# Side-chain swaps in a nanobody against Listeria cytochrome P-450:NADPH-P-450 reductase

The target was cytochrome P-450:NADPH-P-450 reductase from Listeria, possibly a single domain of it.

Target sequence: MLDWKGVVLREEALRRAMLASDVSSLDRLLADDFVFVDHFGRKVTKQDDLEAHRQKVFQLHQLDIVAQDKRVVGGNVVTVSEVVLAGVADGESFTDRLVYTRIWRKDAENGWQVTSGQCTRIQ

Starting nanobody, numbered sequentially along the chain: QVQLVESGGGLVQAGGSLRLSCAASGFTRLVIRMGWYRQAPGKEREFVAAINYVFGLTYYADSVKGRFTISRDNAKNTVYLQMNSLKPEDTAVYYCAVRTLNSDGSERPEDYWGQGTQVTVSS

Predicted complex (target, then binder):
Amino acid sequence: MLDWKGVVLREEALRRAMLASDVSSLDRLLADDFVFVDHFGRKVTKQDDLEAHRQKVFQLHQLDIVAQDKRVVGGNVVTVSEVVLAGVADGESFTDRLVYTRIWRKDAENGWQVTSGQCTRIQ
Amino acid sequence: QVQLVESGGGLVQAGGSLRLSCAASGFTRLVIRMGWYRQAPGKEREFVAAINYVFGLTYYADSVKGRFTISRDNAKNTVYLQMNSLKPEDTAVYYCAVRTLNSDGSERPEDYWGQGTQVTVSS
């Protein structure tokens, strides 16, 4: 029985962890085989993502979900989340609007985790 | 192994243009920033321009804003510096710099430097 409503809570936990650069929470929310494709088309591993937060490559101060769709696909949940974000990278402020597509897989020990994702920029 | 291949330097008359390029290869860690610094004889190395590889932000020293443009090749880890309206005070050795996530457990990213390419702007 898929508890896809639990993914809504996990998406919110992920949002808070990204906003706070909470590496411990990110480690629990991302599968060990997690891969992300950024808007440059680069593959970013779980360790790359955690280290980018740990080394403060950027720091977010706004990450708002403005729309979110969810679909159950083959025992997994796919989310499509449109977000508005703002932060600082290399001492410079930025704002952006992105759409994240994430695949959530339920792990017997860890609950729902992201196995893959990507984002695109909305102009 | 890590390679930074700089090209495009040379001699140019004031008001002219040059395009520098830096091709980066052999990195095992995620590249998070690429950019250019310059050093004139008897002066400290100074920042010129950079592009952030996480959000695509570009940064320029005040002395080059409006004259220099940094860009990347989407298919490669290659960054370009288009230098227009060159002035004698732009004469320097230009260094490519690459920043990656570090590999030694510190909370600071690692910096890599090219060997430099000479740009000489004559009156």

All structures and binding outcomes described here were predicted by computation, and none was measured.

## CDR1 and the neighbouring loops

The first mutant, R33K in CDR1, was predicted to bind about as well as the starting design. The arginine had rested against target D90, and the lysine kept that contact while forming a salt bridge with it. Either positive side chain appeared to suit this acidic neighbour, and the swap was not kept.

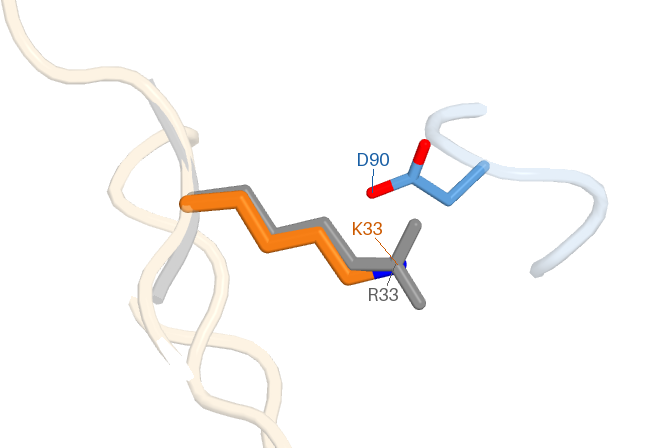
The R33K swap beside target D90, with the old side chain in gray, the new one in orange and the target in blue. Here and below, any dashes link polar atoms that lie close in one sampled model; only those that persist from model to model count as bonds in the text.

Combining I32F in CDR1 with N102S in CDR3 was expected to reduce affinity greatly. Binder I32 had lain against target V57, and binder N102 had made a backbone hydrogen bond to target Q55. The mutant could not be placed reliably on the target. A phenyl ring may have been too bulky beside V57, but this pair alone could not show which swap was responsible.

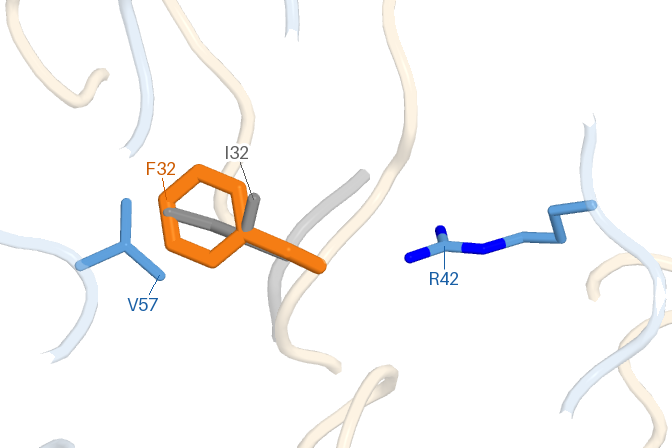
I32F near target R42 and V57, with the mutant laid onto the earlier design's pose.

A mutant carrying L30W, F55Y, L101F and R108G was predicted to bind far more weakly than the starting design. Binder L30 had contacted target R42 and D48, F55 had met target F58 and F94, and L101 had lain along the target helix from D48 to Q55. Binder R108 had only grazed that helix. No dependable binding mode emerged, perhaps because enlarging several fitted side chains at once crowded the interface.

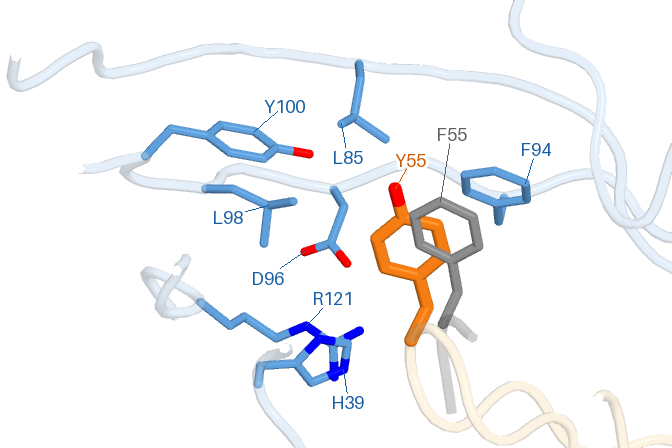
F55Y superimposed on the earlier pose, among target residues including L85, F94, D96 and R121.

The swaps I32L, N52D, Y53S and G56P, made together, were strongly disfavored by the calculation. Besides altering the contact with target V57, they affected CDR2, where N52 had hydrogen-bonded to target D90 and Y53 had leaned on target R42. The new contacts were uncertain. An aspartate could have repelled D90, and a proline could have distorted the loop, but neither was tested separately.

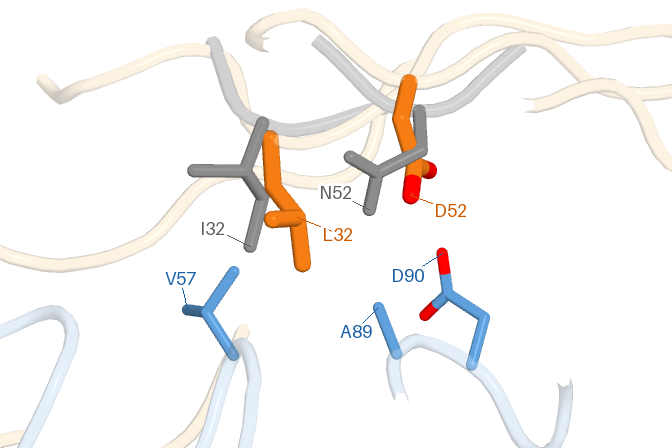
I32L and N52D overlaid on the earlier pose, with target V57, A89 and D90.

## CDR3 and the target helix

On its own, L101F in CDR3 was predicted to bind worse than the starting design. The phenylalanine reached the same target residues as the leucine, namely D48, E51, A52 and Q55, so no lost partner explained the decline. A branched aliphatic side chain probably fitted this helical surface better than a flat ring. The penalty was smaller than in the earlier combination containing L101F, which implied that the accompanying swaps had added to the damage.

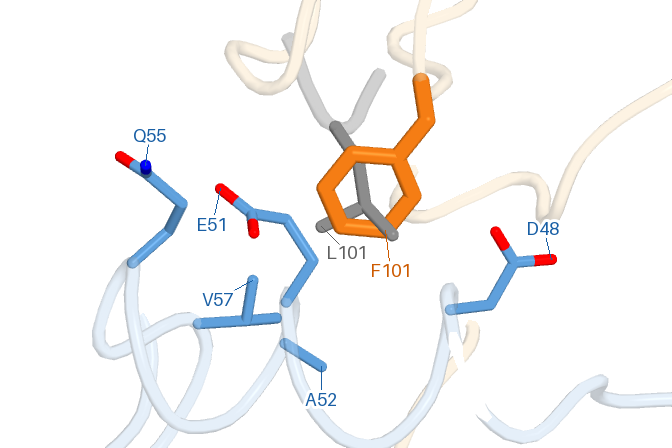
L101F against target D48, E51, A52, Q55 and V57.

The CDR3 pair E107A and P109L left predicted affinity essentially unchanged. Leucine took over the proline's contact with target Q55, while position 107 stayed at the margin. Elsewhere, binder R29 gained a salt bridge to target D48 and binder V54 reached target V57. These additions brought no net benefit, and the starting design remained the best design so far.

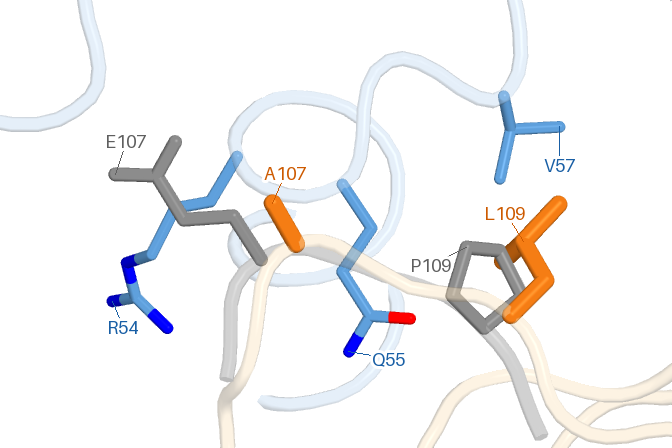
P109L and E107A beside target R54, Q55 and V57.

With E107S alone, the nanobody was expected to be a stronger binder, and it became the best design so far. Glutamate and serine both merely brushed target R54 and Q55, so the contacts did not account for the gain. An effect on the conformation of CDR3 was possible, though unproven.

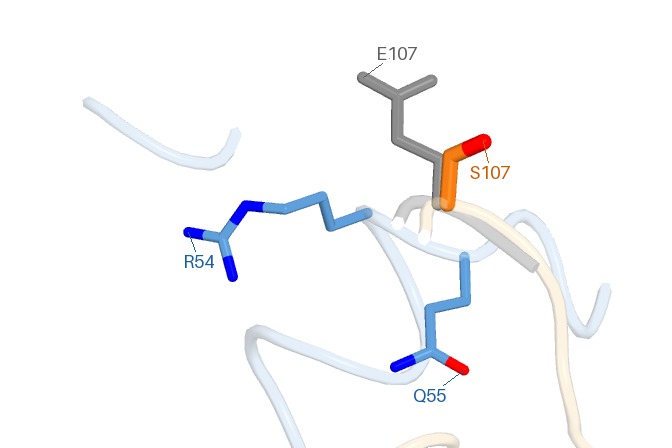
E107S near target R54 and Q55.

Adding S106D to that design made no appreciable difference to predicted binding. Like the serine, the aspartate hardly reached target Q55, and its charge apparently found no partner. The swap was set aside.

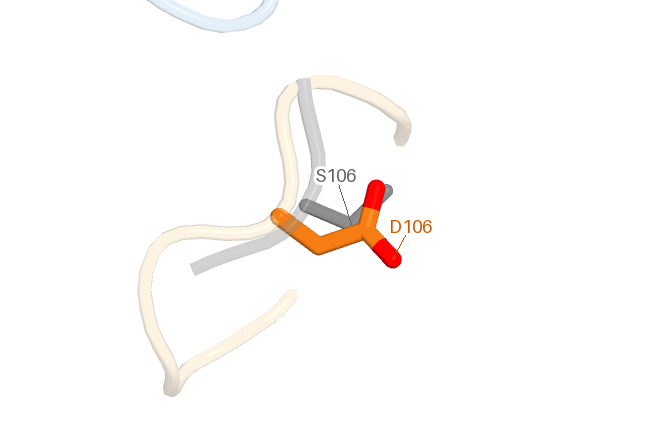
S106D, with no target residue close enough to be drawn.

## CDR2 and the aromatic patch

The mutant with V31I, Y53W, F55G and N102T was expected to be a much weaker binder than the best design so far. Binder V31 and Y53 had made backbone hydrogen bonds to target R42, as N102 had to target Q55. Binder F55 had nestled among target F58, L85 and F94. Removing its ring from that hydrophobic patch was a plausible cause, although the mutant gave no trustworthy model and the other swaps may have contributed.

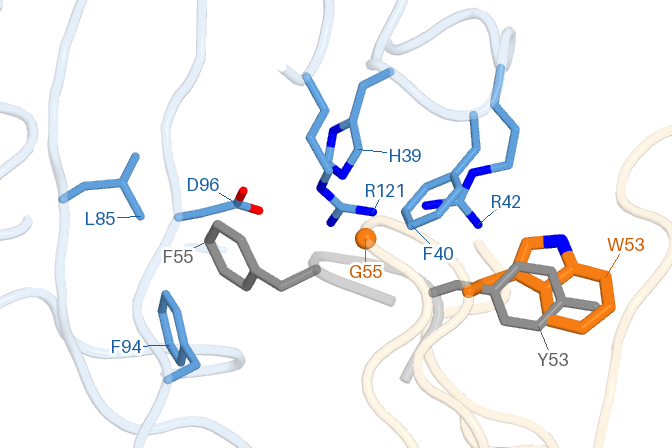
F55G and Y53W placed on the earlier pose, with target residues including F40, R42, L85 and F94.

Together, Y53M, G56R, S106D and S107E were predicted to bind more tightly, giving a new best design so far. In CDR2, M53 kept the backbone hydrogen bond to target R42 but gave up the tyrosine's packing. Binder R56 extended against target F40 and R121, which glycine had scarcely reached, despite bringing its positive charge near R121. In CDR3, D106 now made a backbone hydrogen bond to target R54.

Other contacts shifted too. Binder L57 reached target E92, and framework A75 formed a hydrogen bond between its backbone and that of target F40. Against this, binder F55 lost its backbone hydrogen bond to target R121, and framework R72 came close to the like-charged target R42. The added packing and hydrogen bonds may have outweighed these costs, but no single swap could be credited. S106D had been neutral alone and S107E reversed an earlier gain, so the effects at these positions may have depended on their surroundings.

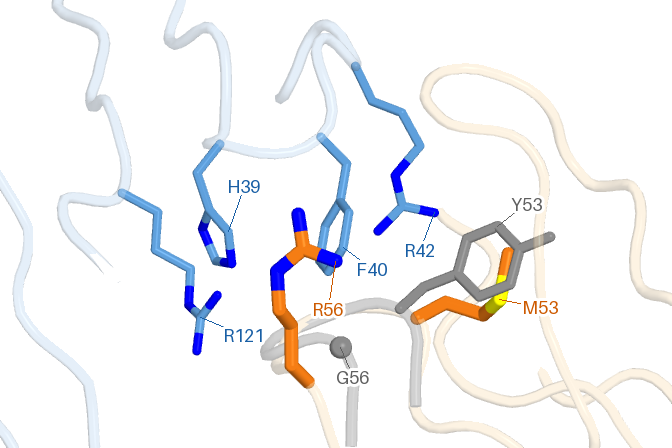
Y53M and G56R beside target H39, F40, R42 and R121.

## The loops around target D48, Q55 and F58

Recasting CDR3 with R99V, L101R, N102G and G105I was expected to reduce affinity sharply. Binder R99 and G105 had been only marginally in touch with target D90 and R54, respectively, whereas L101 and N102 had engaged the helix directly. The resulting complex was too uncertain to interpret. Although target D48 and E51 might seem to invite an arginine, the loss of leucine packing or the relocation of a flexible glycine could have outweighed any attraction.

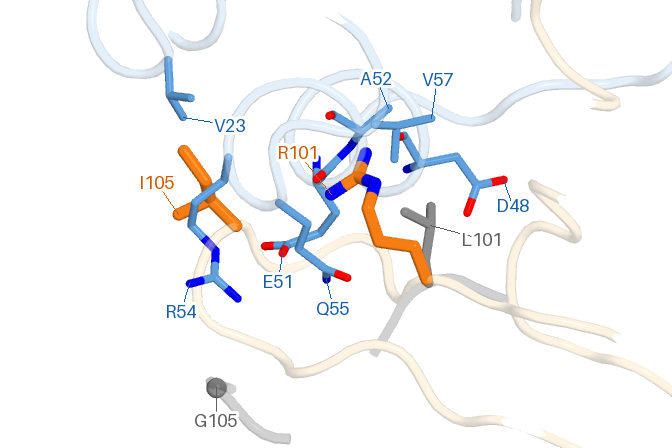
L101R and G105I mapped onto the earlier pose, with target residues including D48, E51, R54 and Q55.

The single CDR1 swap R29E was predicted to bind far worse than the best design so far. The arginine had made only glancing contact with target D48, yet the mutant had no convincing placement. Repulsion between the new glutamate and D48 was a likely reason, since charges act beyond the range of close packing.

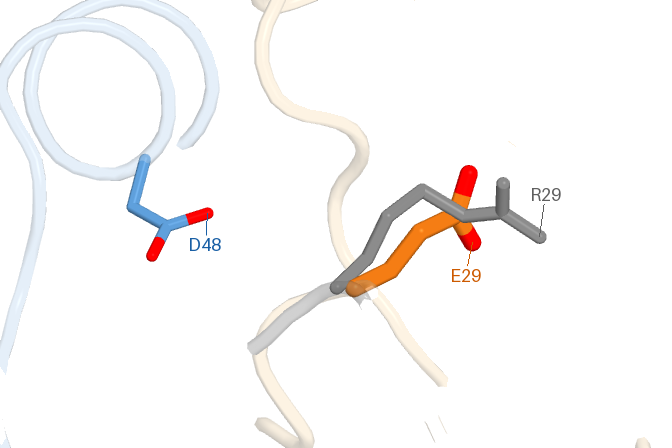
R29E near target D48, shown on the earlier design's pose.

The calculation disfavored the combination of L30I, R33H, R56Q and R108K. Binder I30 still met target D48 but no longer R42, and H33 lost the packing and salt bridge that R33 had by then established with target D90. Binder V54 also slipped from target F58, and L57 from target E92, while position 108 stayed peripheral. Glutamine at 56 preserved the packing on target F40 and R121 without the like charge, but any benefit seemed too small to offset the losses.

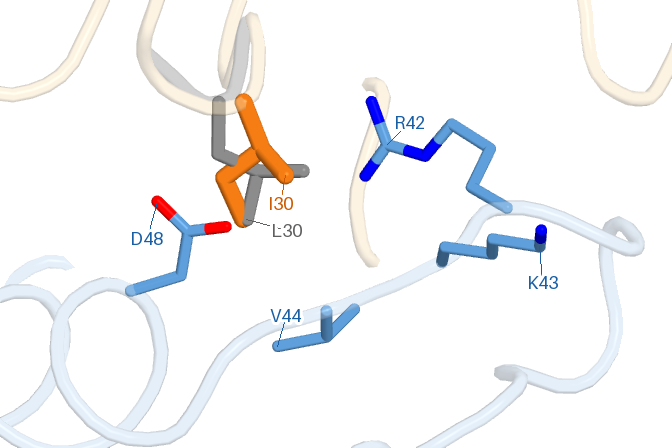
L30I beside target R42, K43, V44 and D48.

V54D in CDR2 gave a mutant expected to be a far weaker binder. The valine had sat against target F58, and with aspartate in its place no reliable complex was obtained. Burying a carboxylate against a phenyl ring would strip away its water without supplying a polar partner, which probably explained the result.

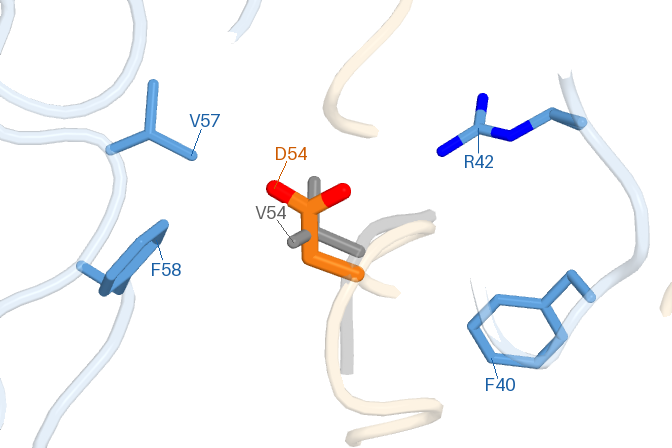
V54D set onto the earlier pose, with target F40, R42, V57 and F58.

E107Q in CDR3 was predicted to bind much like the best design so far and was not retained. The glutamate had skimmed target R54 and Q55, and the glutamine skimmed only Q55. A negative charge therefore seemed unnecessary at this position.

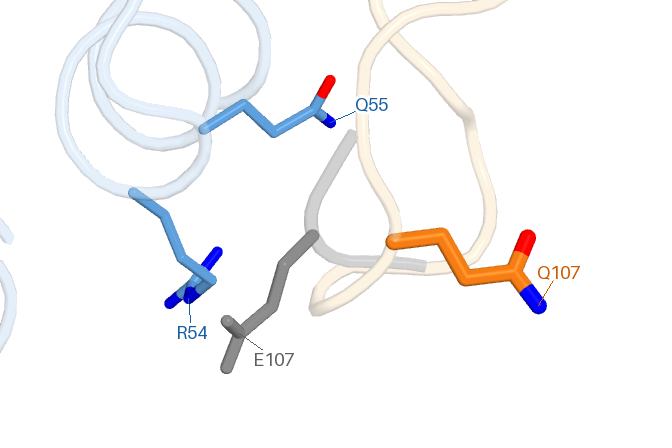
E107Q near target R54 and Q55.

Pairing R29T in CDR1 with N102S in CDR3 was expected to enhance affinity, and both swaps were carried forward. Binder T29 remained just within reach of target D48, and S102 kept the backbone hydrogen bond to target Q55. The contacts thus offered no explanation, and neither swap was isolated. Position 29 evidently did not require a positive charge, consistent with repulsion in R29E. The tolerance of N102S also pointed to I32F as the likelier problem in their earlier pairing, although the backgrounds differed.

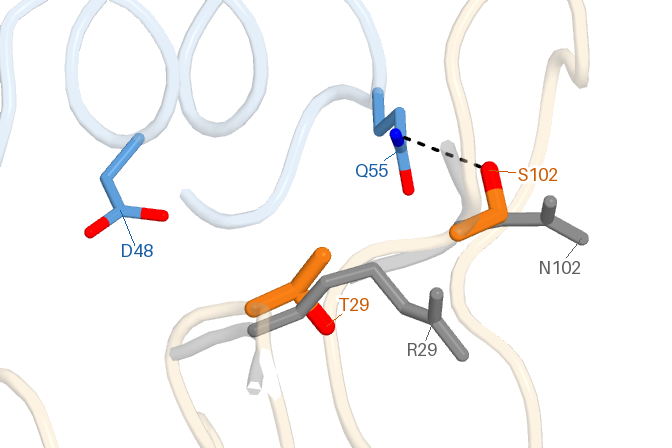
N102S and R29T with target D48 and Q55.

## The interface as a whole

This mutant was the best design overall and was predicted to bind far better than the starting nanobody. It carried R29T, Y53M, G56R, N102S and S106D, with position 107 back at its original glutamate, and its interface was modelled with confidence.

Final sequence: QVQLVESGGGLVQAGGSLRLSCAASGFTTLVIRMGWYRQAPGKEREFVAAINMVFRLTYYADSVKGRFTISRDNAKNTVYLQMNSLKPEDTAVYYCAVRTLSSDGDERPEDYWGQGTQVTVSS

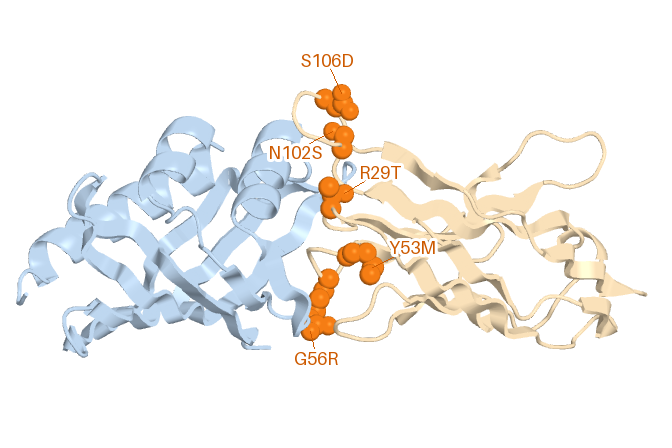
The whole final complex, with the target in pale blue, the binder in pale orange and the side chains that differ from the start as orange spheres.

The predictions favored a binder with closely fitted hydrophobic side chains. Medium-sized aliphatic residues covered the target helix and its surroundings, with binder L30 on target R42, V44 and D48, I32 on target V57, and L101 on target D48, E51, A52 and Q55. In CDR2, nonpolar V54, aromatic F55 and L57 covered the patch formed by target F58 and F94. A long side chain at binder position 56 reached target F40 and R121, although its benefit was never isolated.

Around this core, the favored design met target D90 with positive R33 and R99, while binder Y59 hydrogen-bonded to the backbone of target A89. Backbone hydrogen bonds tied binder V31 and M53 to target R42, L30 to target D48, A75 to target F40, S102 to target Q55 and D106 to target R54. Those at positions 53 and 102 survived a change of side chain, and the CDR3 rim at 106, 107 and 109 also allowed variation.

The calculations argued most clearly against an acidic residue at binder position 29 or 54 and against phenylalanine at 101. On the weaker evidence of combined swaps, they also disfavored large aromatics at 30 and 32, replacing R33 with histidine, and removing the ring at 55.